Tuning a nanobody against a SiaC family protein

The target was a SiaC family regulatory phosphoprotein domain-containing protein from the Bacteroidota/Chlorobiota group, and the sequence used may be a single domain of it. The site was a mostly helical surface that mixed hydrophobic side chains with acidic and basic ones.

Target sequence: MESLKIEKTLNTPFVHLDPDTGKLEIKGRSVPENPLEFYTPINDWLERFKAQAAERVLSLDVELEYFNTSSSKCLLDVFKKIAQLKASGAAVEINWWCEEFDDDMIEAGKDYQDLLENITFNIRIIAEQ

Starting nanobody: QVQLQESGGGLVQAGGSLRLSCAASGRTSSIKAIGWFRQAPGKEREFVATVSWGGTIFVYADFVKGRFTLSRDNAKNMVYLQMNSLKPEDTAVYYCGAFLSLSGLVTVEGADYWGQGTQVTVSS

All structures and binding outcomes here were computed predictions, and none was measured in an experiment. Residues are numbered sequentially along each chain, without an antibody numbering scheme.

At the start, the nanobody's CDR2 loop made most of the contact. Its Ser52, Gly55 and Thr56 hydrogen-bonded to target Asp111, while Ile57, Phe58 and Val59 lay along the neighbouring surface. Lys32 in CDR1 and Leu102 in CDR3 both reached target Leu115. Each variant added one mutation to the running best and was compared with it.

Mutating threonine 56 to leucine made the modelled interface deteriorate. The threonine had rested against target Phe67, Ala108 and Asp111, hydrogen-bonding to the aspartate through both backbone and side chain. With leucine, the nanobody could not be placed reliably. A bulky, purely nonpolar side chain probably made a poor neighbour for that carboxylate, and the mutation was dropped.

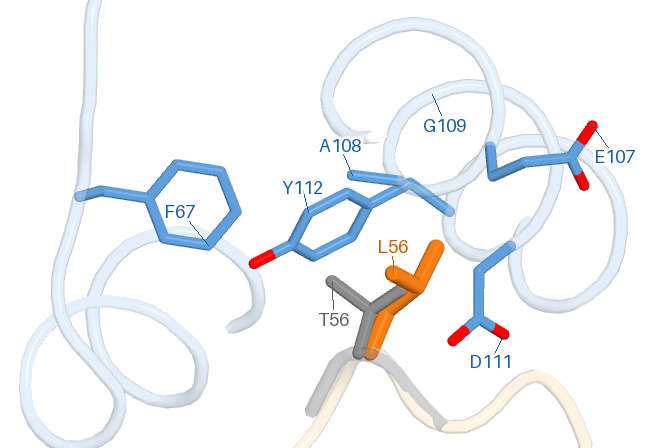
Threonine 56 to leucine, laid onto the earlier pose, with the old side chain gray, the new one orange and target residues including Phe67, Ala108 and Asp111 blue. Each close-up shows one of several predicted models, with close polar atoms joined by dashes; a bond that most other predictions lack is treated as absent in the text.

With threonine 56 to serine, the modelled interface improved, and this became the running best. Serine gave up target Phe67 and the side-chain hydrogen bond, but stayed against Ala108 and Asp111 and kept the backbone bond. Elsewhere in the binder, Gly54 gained a backbone bond to Asp111, Ile57 came into contact with it, and Lys32 lost its contact with target Leu115. Removing a methyl group may have let the loop settle around the aspartate.

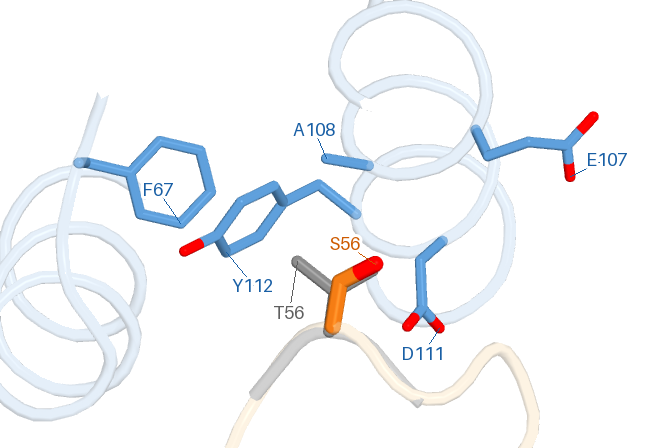
Threonine 56 to serine, near target Phe67, Ala108 and Asp111.

When the next variant took lysine 32 to valine, the modelled interface deteriorated. In the running best, this lysine formed salt bridges with target Asp114 and Glu117, whereas valine only touched Leu115. A small hydrophobic contact apparently could not replace the charge pairing, so lysine stayed.

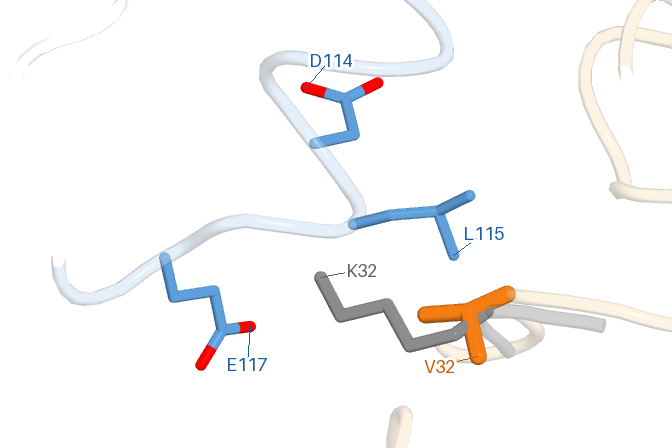
Lysine 32 to valine, with target Asp114, Leu115 and Glu117.

Changing phenylalanine 58 to glutamate caused a large deterioration and was not kept. The phenylalanine had leaned on target Thr69 while its backbone bonded to Ser72, and the variant had no dependable pose. Glutamate has the same backbone groups, so the lost ring or the added charge was the likelier cause.

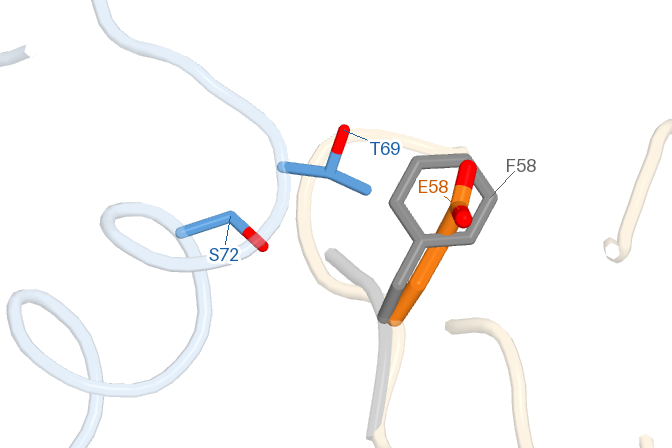
Phenylalanine 58 to glutamate, overlaid on the earlier pose beside target Thr69 and Ser72.

After isoleucine 57 to threonine, the modelled interface deteriorated sharply. Isoleucine had nestled among target Leu76, Asp111, Tyr112 and Leu115, but the variant's position was uncertain. Threonine carries a hydroxyl, which probably suited this largely hydrophobic patch poorly. Isoleucine remained.

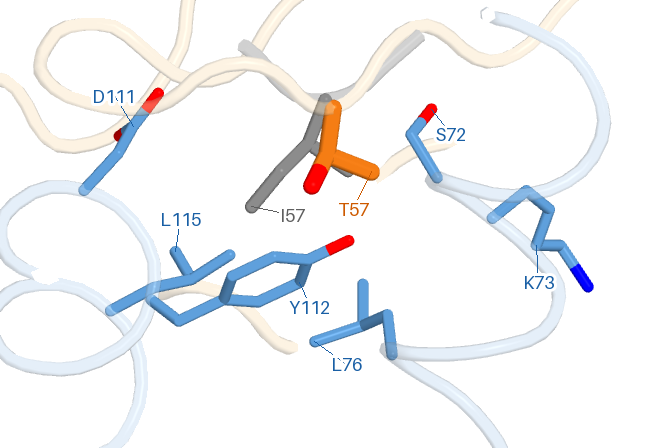
Isoleucine 57 to threonine, laid onto the earlier pose among target Leu76, Tyr112 and Leu115.

The mutation of glycine 54 to isoleucine brought a severe deterioration and was discarded. Glycine's backbone had hydrogen-bonded to target Asp111, and no trustworthy pose emerged after the swap. Glycine permits backbone angles that a bulky, branched residue resists, so the loop may have lost its shape.

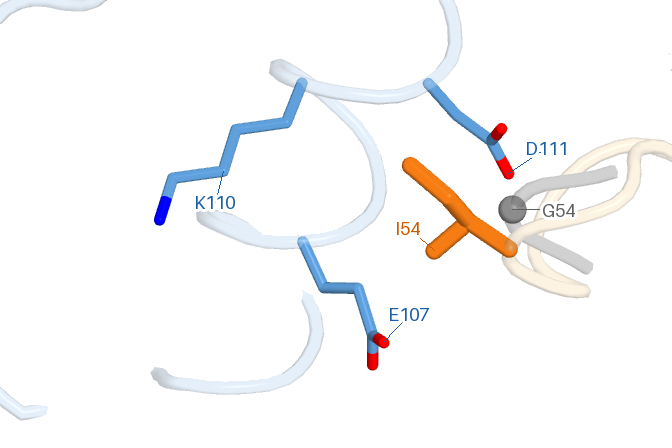
Glycine 54 to isoleucine, with target Glu107, Lys110 and Asp111.

Taking lysine 32 to serine made the modelled interface deteriorate greatly, so lysine again stayed. Serine could not replace the salt bridges to target Asp114 and Glu117, and the binding pose became uncertain. Together with valine, this suggested that the acidic edge of the site favored a long, positive side chain.

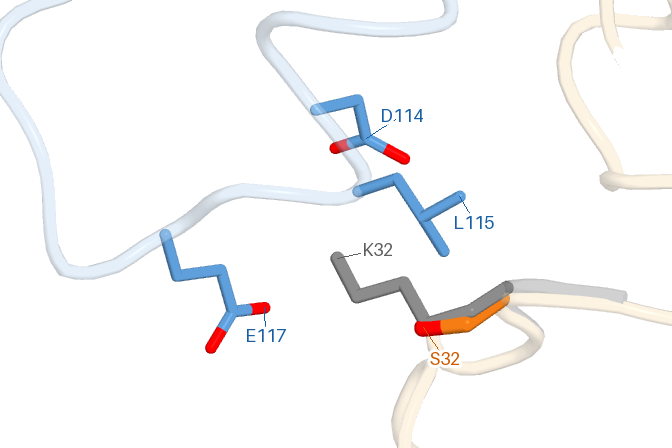
Lysine 32 to serine, overlaid on the earlier pose near target Asp114, Leu115 and Glu117.

In CDR3, leucine 102 to asparagine improved the modelled interface and was carried forward. Leucine had touched target Leu76, Lys80 and Leu115. Asparagine let go of Leu76 but kept the other two, adding hydrogen bonds from its backbone to Lys80 and from its side chain to the backbone of Leu115. Binder Lys32 also gained a bond to the backbone of target Asp114, and binder Ser56 one to Asp111. An amide of about leucine's size seemed to make better use of the polar groups nearby.

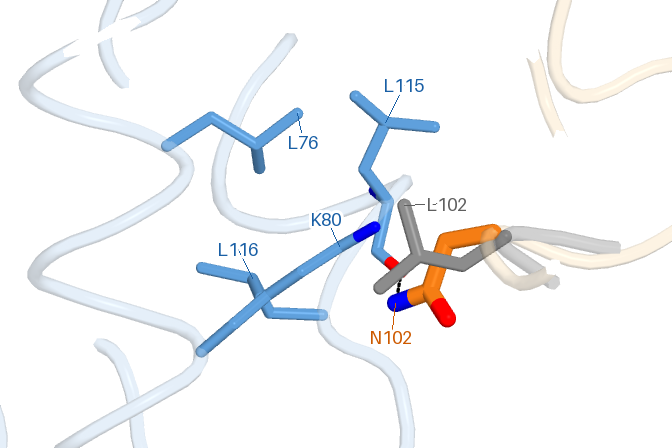
Leucine 102 to asparagine, with target Leu76, Lys80, Leu115 and Leu116.

Back in CDR2, serine 52 to isoleucine made the modelled interface deteriorate and was set aside. Serine had hydrogen-bonded to target Asp111. Isoleucine found no consistent contact, and the nanobody took up a different pose. Losing the hydroxyl, or adding bulk, may have disturbed the loop's arrangement around the aspartate.

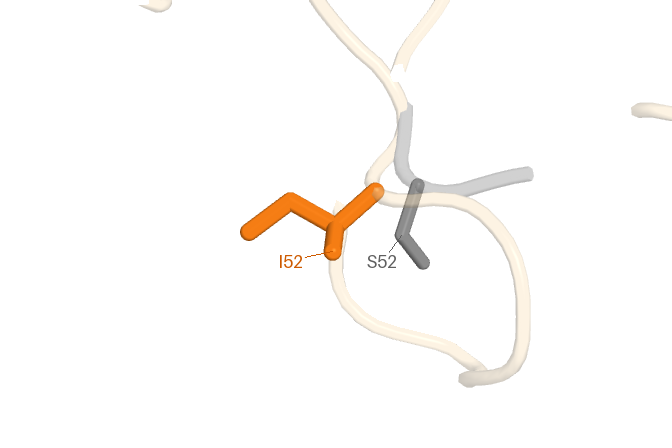
Serine 52 to isoleucine, with the earlier binder laid onto the new pose and no target residue near enough to be drawn.

With leucine 105 to tryptophan in CDR3, the modelled interface improved greatly, giving a new running best. Leucine had only grazed target Leu76, whereas tryptophan lay against Lys73, Leu76 and Leu115. Binder Ile57 also picked up Lys73. The hydrogen bonds from binder Lys32 to target Asp114 and from binder Gly54 to Asp111 disappeared, but covering more nonpolar surface with the broad indole ring probably outweighed them.

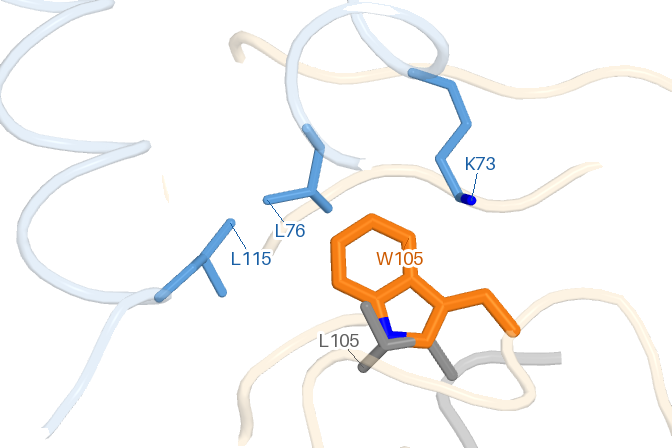
Leucine 105 to tryptophan, with target Lys73, Leu76 and Leu115.

Shortening isoleucine 57 to valine left the modelled interface about the same, and isoleucine was retained. Valine still touched target Ser72, Lys73, Leu76 and Tyr112, losing only Asp111. Both side chains are nonpolar and branch next to the backbone, which probably preserved the fit.

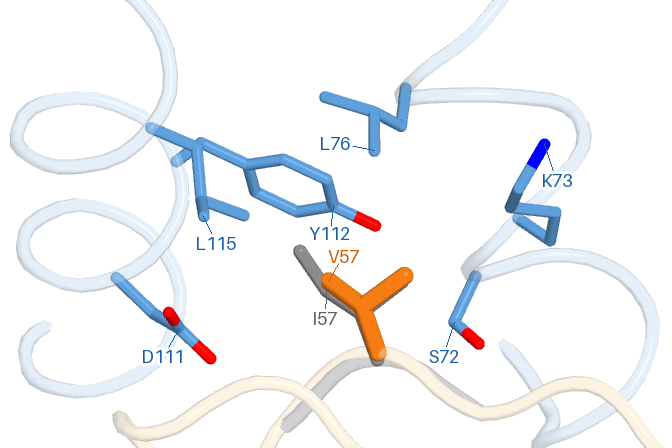
Isoleucine 57 to valine, among target Ser72, Lys73, Leu76, Asp111 and Tyr112.

Serine 56 to asparagine made little difference and was not adopted. Like serine, asparagine rested against target Ala108 and Asp111 and bonded to the aspartate through both backbone and side chain. Set beside the leucine result, this suggested that polarity mattered more here than size alone.

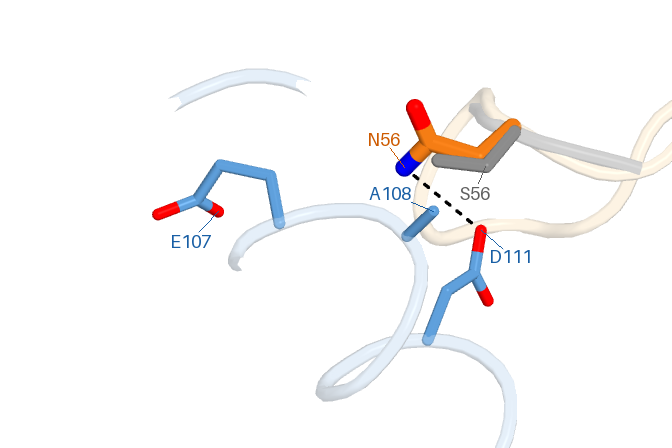
Serine 56 to asparagine, near target Glu107, Ala108 and Asp111.

On changing isoleucine 57 to leucine, the modelled interface deteriorated severely, so the running best stood. Isoleucine had contacted target Ser72, Lys73, Leu76, Asp111 and Tyr112, while the variant could not be positioned with any certainty. The two residues have the same atoms, which pointed to shape: leucine branches one carbon farther from the backbone.

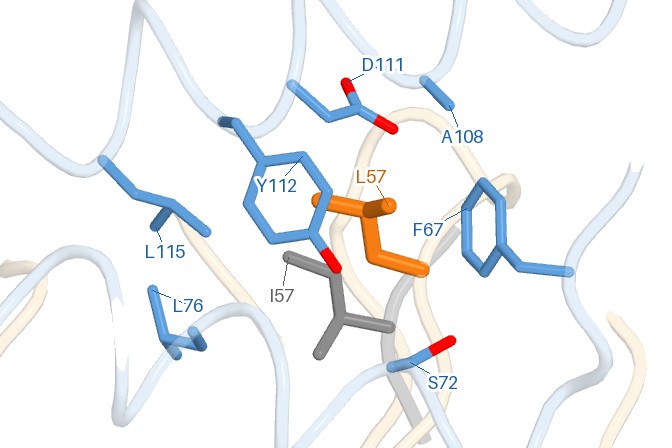
Isoleucine 57 to leucine, with target Ser72, Leu76, Asp111, Tyr112 and Leu115.

The variant taking serine 103 to arginine, in CDR3, made the modelled interface deteriorate and was dropped. Both residues only brushed target Lys80, so the contacts did not explain the result. Repulsion between the two positive side chains was one possibility.

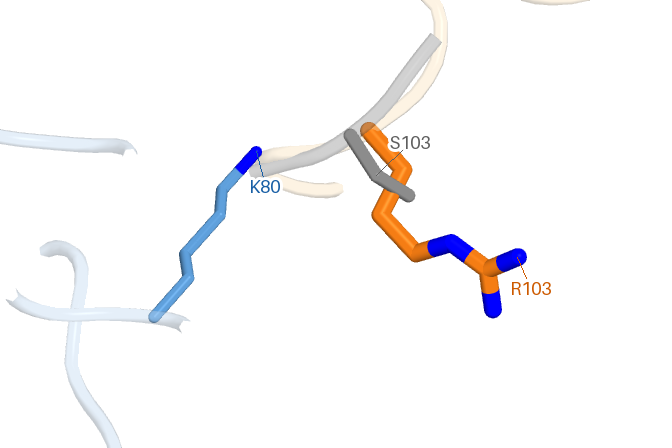
Serine 103 to arginine, beside target Lys80.

Mutating isoleucine 57 to lysine caused a large deterioration and was not kept. Where isoleucine had fitted against target Ser72, Lys73, Leu76, Asp111 and Tyr112, lysine gave no reliable placement. A long, charged side chain was probably costly to bury, particularly next to target Lys73.

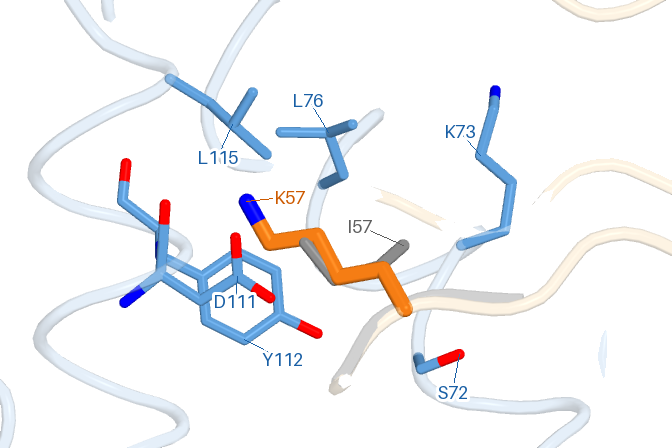
Isoleucine 57 to lysine, laid onto the earlier pose among target Lys73, Leu76, Asp111 and Tyr112.

The best design overall carried threonine 56 to serine, leucine 102 to asparagine and leucine 105 to tryptophan. Its modelled interface was greatly improved over the start and was predicted with confidence.

Final nanobody: QVQLQESGGGLVQAGGSLRLSCAASGRTSSIKAIGWFRQAPGKEREFVATVSWGGSIFVYADFVKGRFTLSRDNAKNMVYLQMNSLKPEDTAVYYCGAFLSNSGWVTVEGADYWGQGTQVTVSS

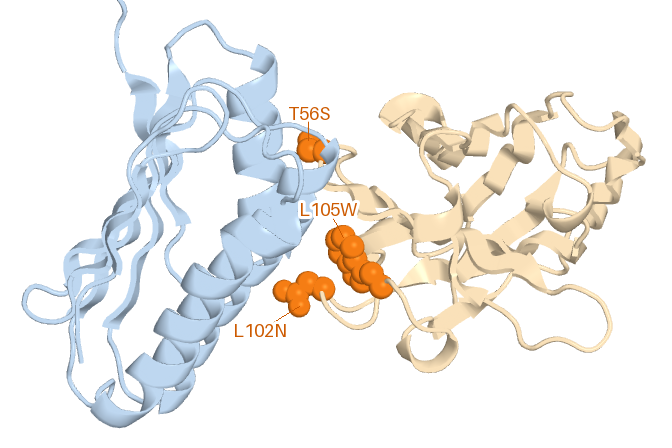
The whole final complex, with the target pale blue, the binder pale orange and the side chains that differ from the start as orange spheres.

The predictions favored a binder that surrounded target Asp111 with hydrogen bonds, using serine at 52, the backbone of Gly55 and a small polar residue, serine or asparagine, at 56. Beside these, they favored isoleucine or valine at 57, nonpolar and branched next to the backbone, with Phe58 and Val59 continuing along the target's helix. Lysine at 32 suited the acidic edge near target Glu117, and asparagine at 102 supplied hydrogen bonds to target Lys80 and Leu115. The largest gain came from tryptophan at 105, spread across target Lys73, Leu76 and Leu115. The predictions disfavored bulky hydrophobic residues at binder positions 52, 54 and 56, short uncharged ones at 32, polar or differently branched ones at 57, glutamate at 58 and arginine at 103.